Shaping a nanobody interface against a DUF4160 domain-containing protein

The target was a DUF4160 domain-containing protein, possibly a single domain of it. Its binding site combined an N-terminal segment, neighboring strands and loops, and a stretch near the C-terminus.

Target sequence: MPAISMFYGIVIYLYFYDDERHKIPHIHAKYQGEDASVSIANGEILAGDIPLSKLRLVQAWIEIHRDALMADWALAVNGQPPFAIEPLR

Starting nanobody (VHH) sequence: QVQLVESGGGLVQPGGSLRLSCAASGFTLSEAVATWVRQAPGKGPEWIADIYEDDPDYRDDSTKGRFTISRDNAKNTLYLQMTSLKPEDTALYYCTALAYTDPGGYSAAWYRGPGTQVTVSS

Predicted complex (target, then binder):
């Protein structure tokens, strides 16, 4: 699965063809072996869990990059590699 | 200076095996998301597998049971073991790394090697 960004110990992933499992556009955030699926539209956890402090960072990052993330989602669900997005600063 | 240099490609018959290497310098590969990608002529890039924190992940398709990603931290080198090779596996194979550029983990960058050619033909 392609990693698209990395910040504060978090890696952000988009899976190819992931609309077959979940219809809502989402990313995966991985932190210290924990994995959460997070909605691009509203930042809600769809599955899994990560510490709240890290989730808040992911949510802030999503708000900054929502349009780019939606473009990457469209690429990934069609089996095309998503592009990298600037880390949260 | 950061570098990724792939090796181990070549011409192989169908059913054969190859082991690709990606030697990293200028950063610590074990702290990165390390990835194998391939690109056949006239096609877009195809993600194969990555490894982060000793946790490999594979594309859920026909390559998963045939390709194995691994990393040797002492050699700072990423590997792709390919078996049961098919003509459709013919491509340029390259590695990428997503790594922090500072000790605090504030900045990250992508690195990409030039690739090594794999040709599967009779």

Residues are numbered sequentially along each chain, not by an antibody scheme. All structures were computer models, and effects on binding were predicted from them rather than measured.

In the starting model, binder Val33 in CDR1 and Tyr52 in CDR2 rested against target Val11, while binder Asp55 formed a salt bridge with target Lys30. CDR3 lay along the target's N-terminal strand, and framework residues Pro45 and Trp47 met nearby target loops. This design served as the initial lead, and each round mutated the current lead, the best design up to that point.

The first round introduced Leu98→His in CDR3, which was predicted to diminish binding. Leucine had packed against target Ser5 and Met6. Histidine kept both, reached Ile4 and Ala84, and hydrogen-bonded to the Ser5 backbone. However, the pose shifted, and binder Tyr100 lost its contact with target Phe7 and its backbone hydrogen bonds to Tyr8 and Gly9, which may have outweighed the local gains.

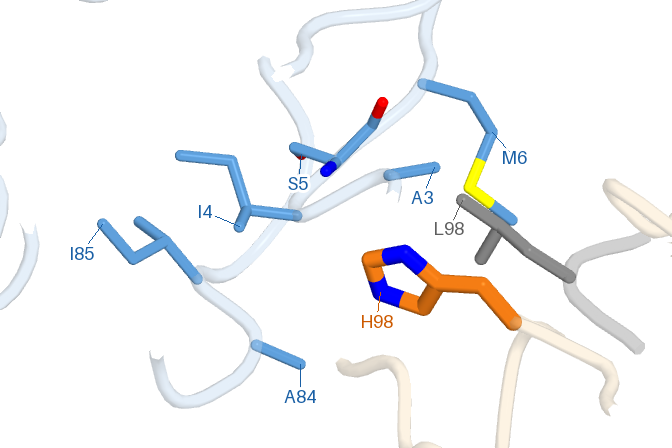
Leu98→His beside target Ile4, Ser5, Met6 and Ala84, with the old side chain gray, the new one orange and target residues blue. These views use one predicted model apiece and draw its polar contacts as dashes; the text counts only contacts that most of the models share.

The double mutation Val33→Leu/Tyr52→Lys was strongly disfavored by the calculation. Both original side chains had covered target Val11, whereas the variant could not be placed reliably. Enlarging one and charging the other may have disrupted this hydrophobic patch, but the round could not separate their effects.

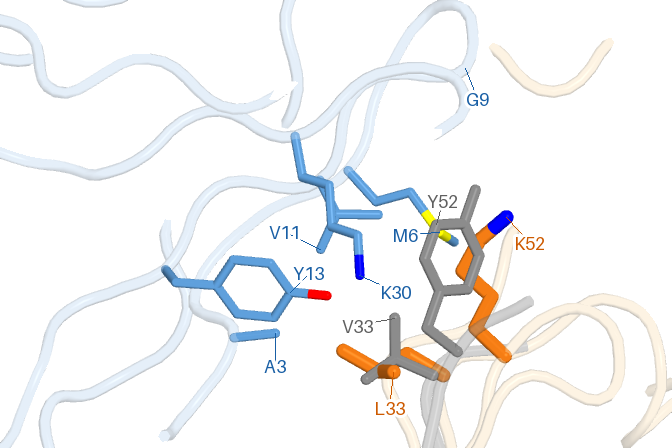
Val33→Leu/Tyr52→Lys near target Val11, Tyr13 and Lys30.

With Tyr52→Asp/Ala108→Phe, the modelled interface deteriorated sharply. The pair removed the ring lying on target Val11 and added one in CDR3, where alanine had only grazed target Met6 and Pro87. No dependable pose emerged from which to read new contacts.

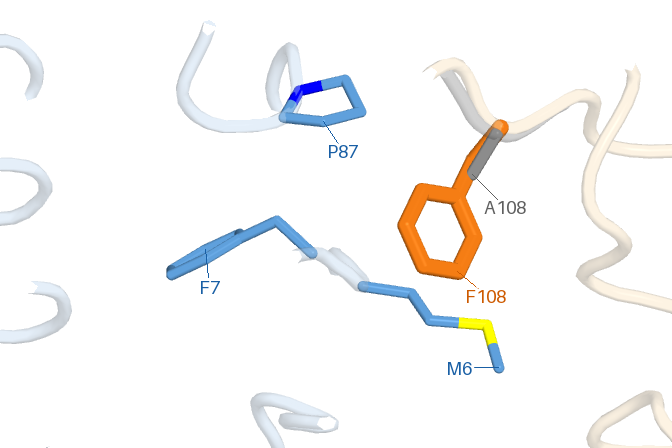
Ala108→Phe near target Met6, Phe7 and Pro87, with the variant superimposed on the earlier pose.

Ala99→Leu, in CDR3, underperformed in silico. Like alanine, leucine merely brushed target Met6, so its extra hydrophobic surface found little use. The binder shifted, bringing its Leu98 against target Ala3 but losing the backbone hydrogen bond from its Gly105 to target Tyr8 and the packing of its Trp110 on target Ile4.

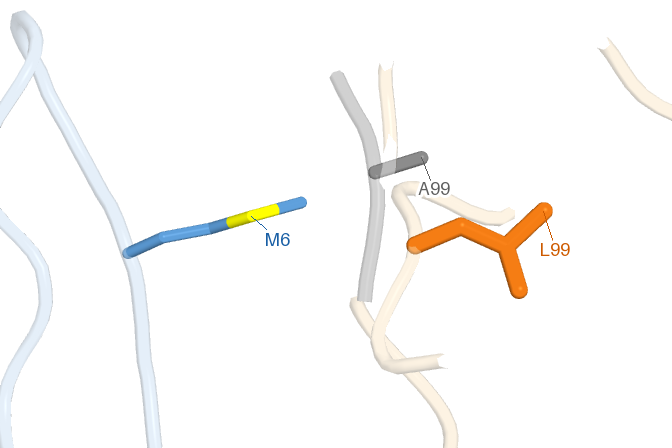
Ala99→Leu beside target Met6.

The CDR1 charge reversal Glu31→Arg left predicted binding essentially unchanged. Neither side chain engaged the target consistently, which probably explains the indifference to charge. Binder Arg59 gained a hydrogen bond to the backbone of target Gly79 without evident benefit, and the mutation was not kept.

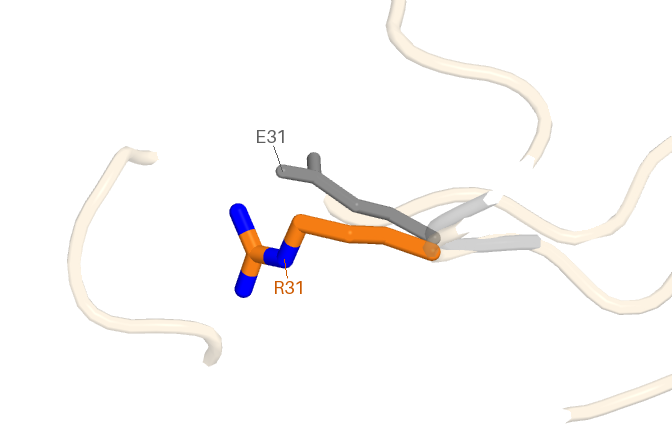
Glu31→Arg, with no target residue near enough to draw.

Tested alone, Val33→Leu was predicted to diminish binding severely. Valine had sat against target Val11, and with leucine the model no longer settled on a credible complex. Because both residues are hydrophobic, the likely problem was shape, with too little room for the longer, differently branched leucine.

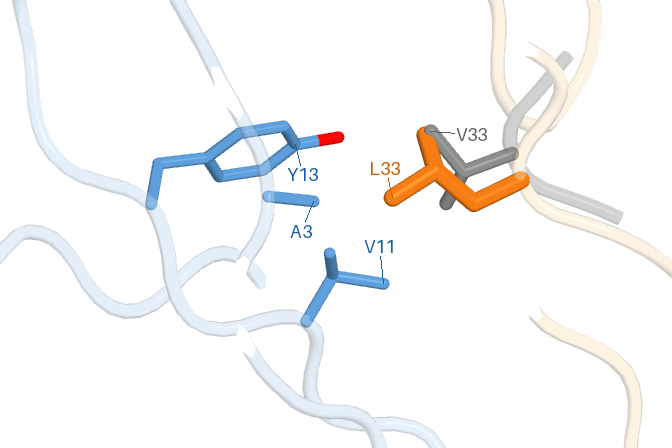
Val33→Leu among target Ala3, Val11 and Tyr13.

In the seventh round, Tyr52→Gln was disfavored by the calculation. Glutamine still touched target Val11, and a shifted pose gave binder Asp50, Asp57 and Arg59 polar contacts with target Tyr13, Lys30 and Tyr15, respectively. The cost appeared to fall on CDR3, where Leu98 left target Met6 and Tyr100 lost its hold on target Phe7 and the Tyr8 backbone.

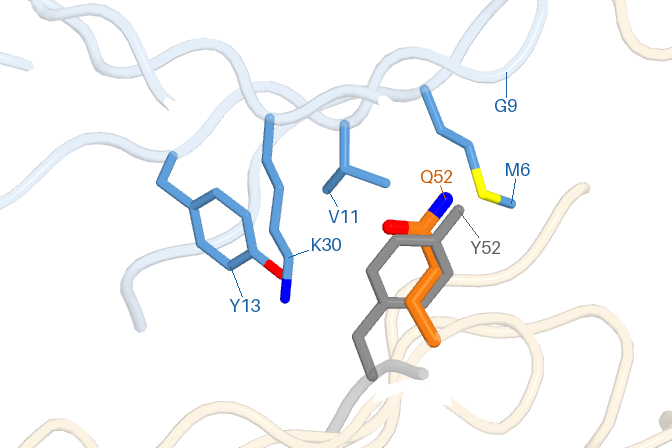
Tyr52→Gln near target Met6, Val11 and Tyr13.

When Arg59→Tyr was made in CDR2, the modelled interface deteriorated. Arginine had lain against target Phe16, whereas tyrosine made only glancing contact with target Met1. The rigid ring apparently could not follow the path of the long, flexible arginine.

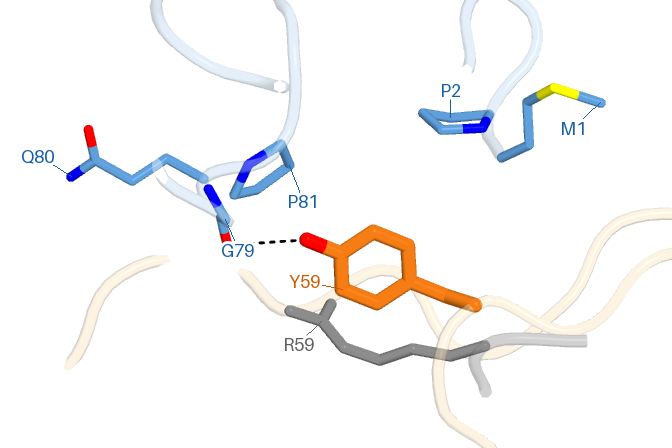
Arg59→Tyr near target Met1, Pro2 and Pro81, with the earlier binder superimposed on the new pose.

Tyr52→Asp on its own underperformed in silico. Aspartate exchanged the packing on target Val11 for a hydrogen bond to Tyr13 and a salt bridge with Lys30. These plausibly failed to repay the lost aromatic cover and the cost of removing water from a charge. The setback was smaller than that of the earlier pair, suggesting that Ala108→Phe had added harm there.

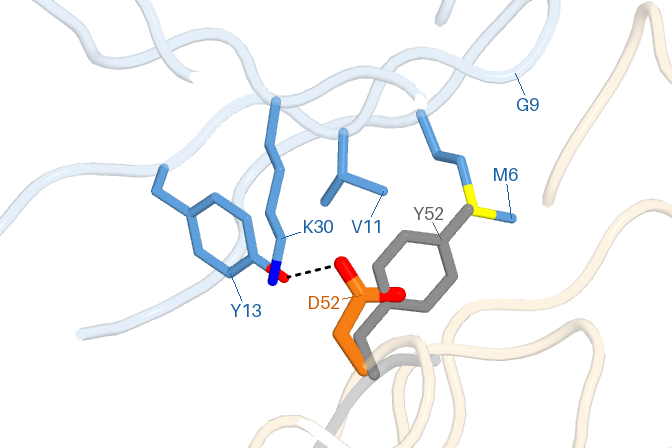
Tyr52→Asp beside target Val11, Tyr13 and Lys30.

Leu98→Arg was heavily disfavored by the calculation, leaving the starting design as the current lead. Where leucine had fitted against target Ser5 and Met6, arginine yielded no trustworthy pose. A long, charged side chain was presumably hard to accommodate against this strand.

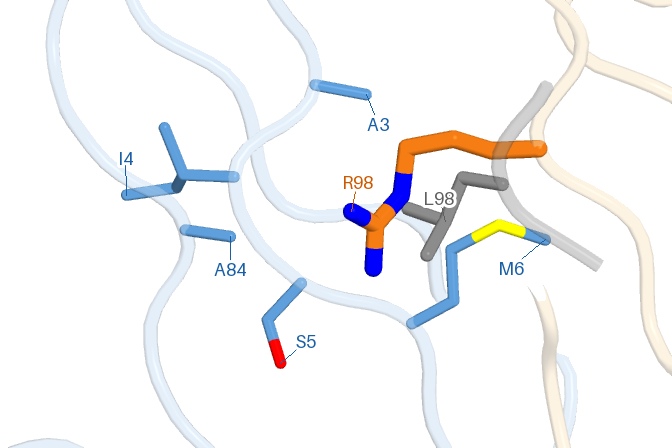
Leu98→Arg near target Ile4, Ser5 and Met6.

Trp110→Gln, in CDR3, was predicted to boost binding and was carried forward. Tryptophan had packed against target Ala3, Ile4 and Ala84. Glutamine retained Ala84 and hydrogen-bonded to the Ala3 backbone, suggesting that a slimmer amide suited the accessible main chain here. As the pose adjusted, binder Asp50 met target Tyr13 and binder Asp57 formed a salt bridge with target Lys30. Binder Tyr100 lost the same contacts as in the first round, so these were evidently not indispensable.

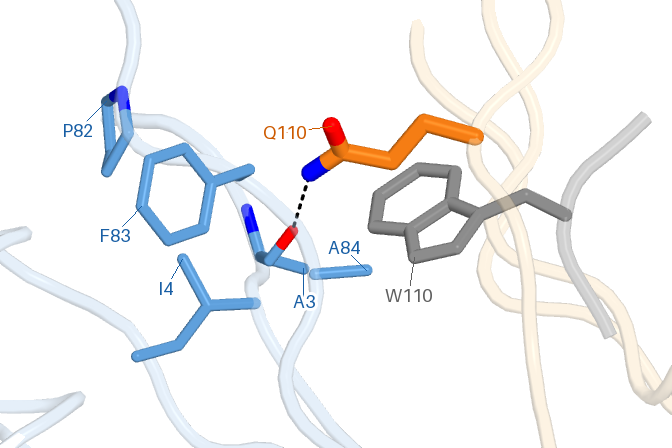
Trp110→Gln among target Ala3, Ile4, Pro82 and Ala84.

On that background, Asp55→Tyr in CDR2 outperformed the current lead in silico and replaced it. Aspartate had paired with target Lys30, touched Gln32 and hydrogen-bonded to the Gly33 backbone. Tyrosine kept only the Gln32 packing, while binder Arg59 gained a hydrogen bond to the backbone of target Met1. With binder Asp57 already engaging Lys30, a broad ring may have been more useful than a second negative charge.

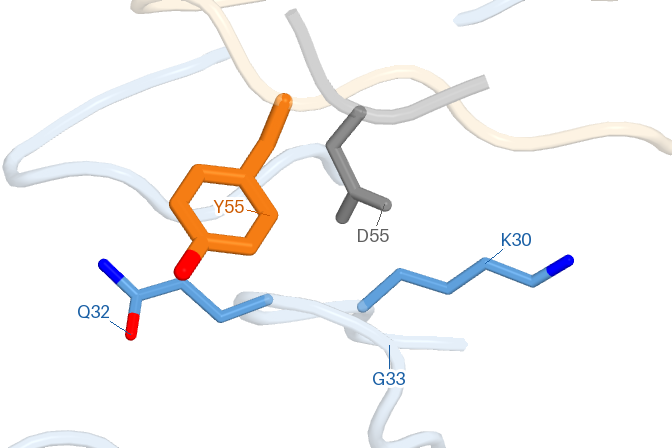
Asp55→Tyr beside target Lys30, Gln32 and Gly33.

With Pro56→Ala/Ala108→Val, the modelled interface improved, and both mutations were retained. Position 56 in CDR2 had no stable target contact before or after. Valine at 108 packed against target Met6 and Pro87, as alanine by then also did. Binder Val33 exchanged target Met6 for Ala3 and Tyr13, while binder Trp47 and Tyr52 lost target Pro2 and Met6, respectively. Fuller hydrophobic packing or a less constrained loop could have helped, but neither mutation was tested alone.

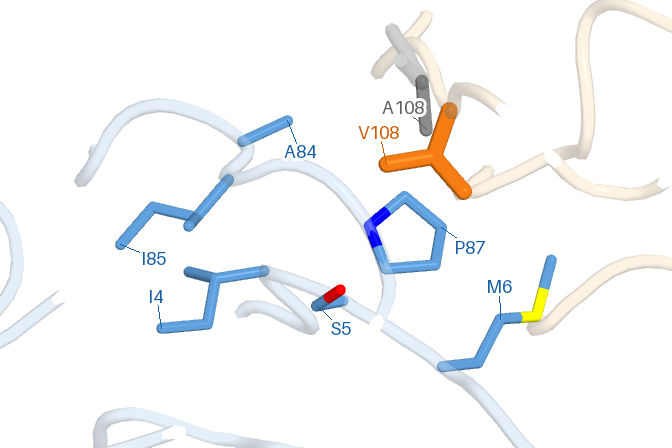
Ala108→Val near target Met6 and Pro87.

Glu53→Gly, in CDR2, was favored by the calculation and entered the current lead. Neither residue made lasting contact with the target, so the contacts did not explain the gain. Greater backbone freedom or removal of a charge from an acidic loop remained possibilities.

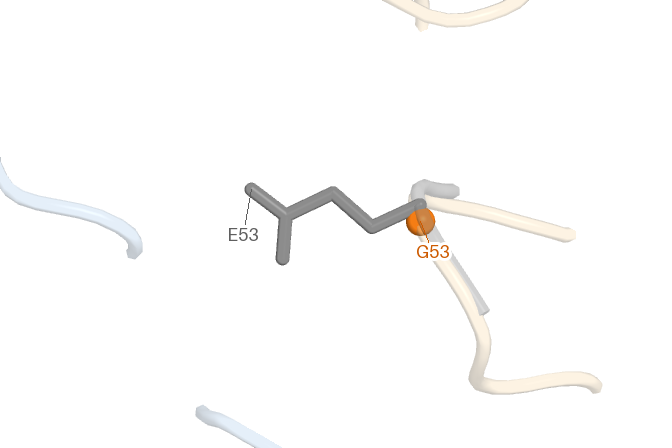
Glu53→Gly, with no target residue within drawing distance.

In the fifteenth round, Leu98→Tyr was predicted to diminish binding greatly. Leucine now lay along target Ala3 through Met6. Tyrosine preserved that packing, added Ala84 and hydrogen-bonded to the Ile4 and Ser5 backbone. Yet binder Gln110 lost its hydrogen bonds to target Ala3 and Pro82, and binder Val33 also left Ala3. The larger ring seemed to gain contacts at its neighbors' expense.

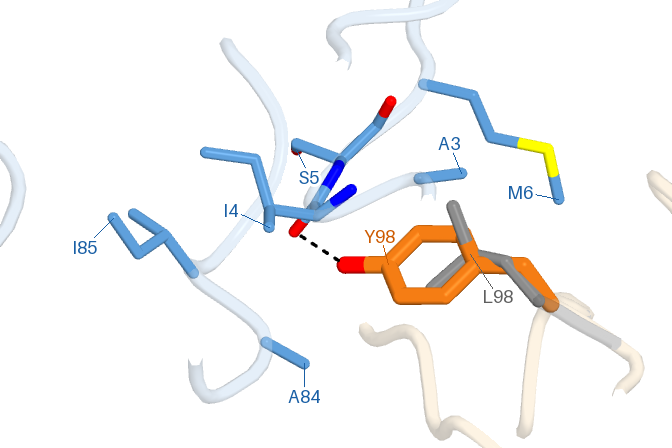
Leu98→Tyr alongside target Ala3, Ile4, Ser5, Met6 and Ala84.

Val108→Trp underperformed in silico by a wide margin. Beyond valine's partners, target Met6 and Pro87, the indole reached Ile4, Ser5, Ala84 and Ile85. Meanwhile, binder Leu98 lost target Ile4, binder Tyr106 lost target Arg89, and binder Gln110 lost its hydrogen bond to target Pro82. Crowding was a reasonable inference, consistent with the earlier variant carrying phenylalanine here.

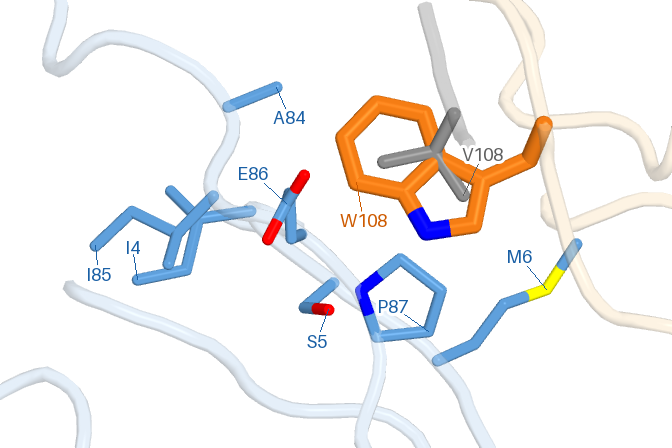
Val108→Trp among target Ile4, Met6, Ile85 and Pro87.

After Tyr55→Thr, the modelled interface deteriorated, and tyrosine stayed. Its ring had rested on target Gln32 and Gly33, whereas threonine made no persistent contact, probably because it was too short to reach that loop.

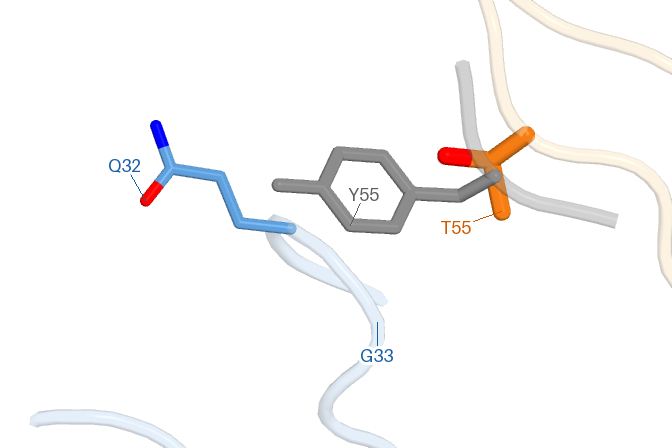
Tyr55→Thr near target Gln32 and Gly33.

The best design overall came from the fourteenth round and carried Glu53→Gly/Asp55→Tyr/Pro56→Ala/Ala108→Val/Trp110→Gln. It far outperformed the starting nanobody in silico, and its interface was predicted with confidence.

Final sequence: QVQLVESGGGLVQPGGSLRLSCAASGFTLSEAVATWVRQAPGKGPEWIADIYGDYADYRDDSTKGRFTISRDNAKNTLYLQMTSLKPEDTALYYCTALAYTDPGGYSVAQYRGPGTQVTVSS

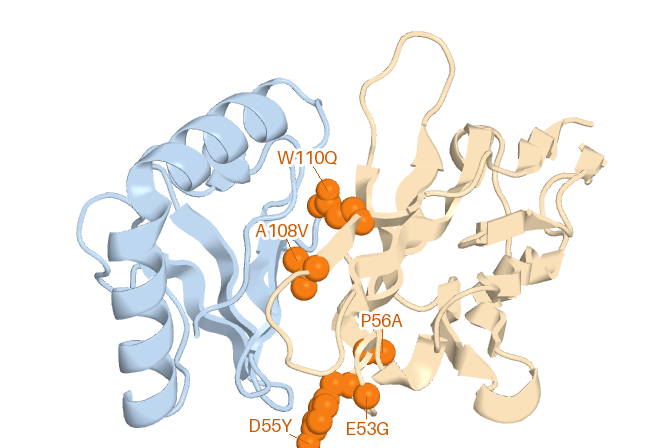
The final complex, with the target pale blue, the binder pale orange and side chains differing from the start as orange spheres.

Taken together, the predictions favored a binder that met the target's N-terminal strand and C-terminal loop with moderately sized CDR3 side chains. These were a leucine at 98 along target Ala3 to Met6, a small hydrophobic residue at 108 against Met6 and Pro87, and a glutamine at 110 bonding to the backbone of Ala3, Pro82 and Ala84. Over target Val11, they favored the binder's compact Val33 and aromatic Tyr52. Binder Tyr55 covered target Gln32 and Gly33, leaving target Lys30 to binder Asp50 and Asp57, and glycine was preferred to glutamate at 53. The calculations disfavored large rings at 98 or 108, arginine at 98, leucine at 33 or 99, nonaromatic polar residues at 52, threonine at 55 and tyrosine at 59. Extra contacts at one position were a poor guide to predicted binding when they came at the cost of those around it.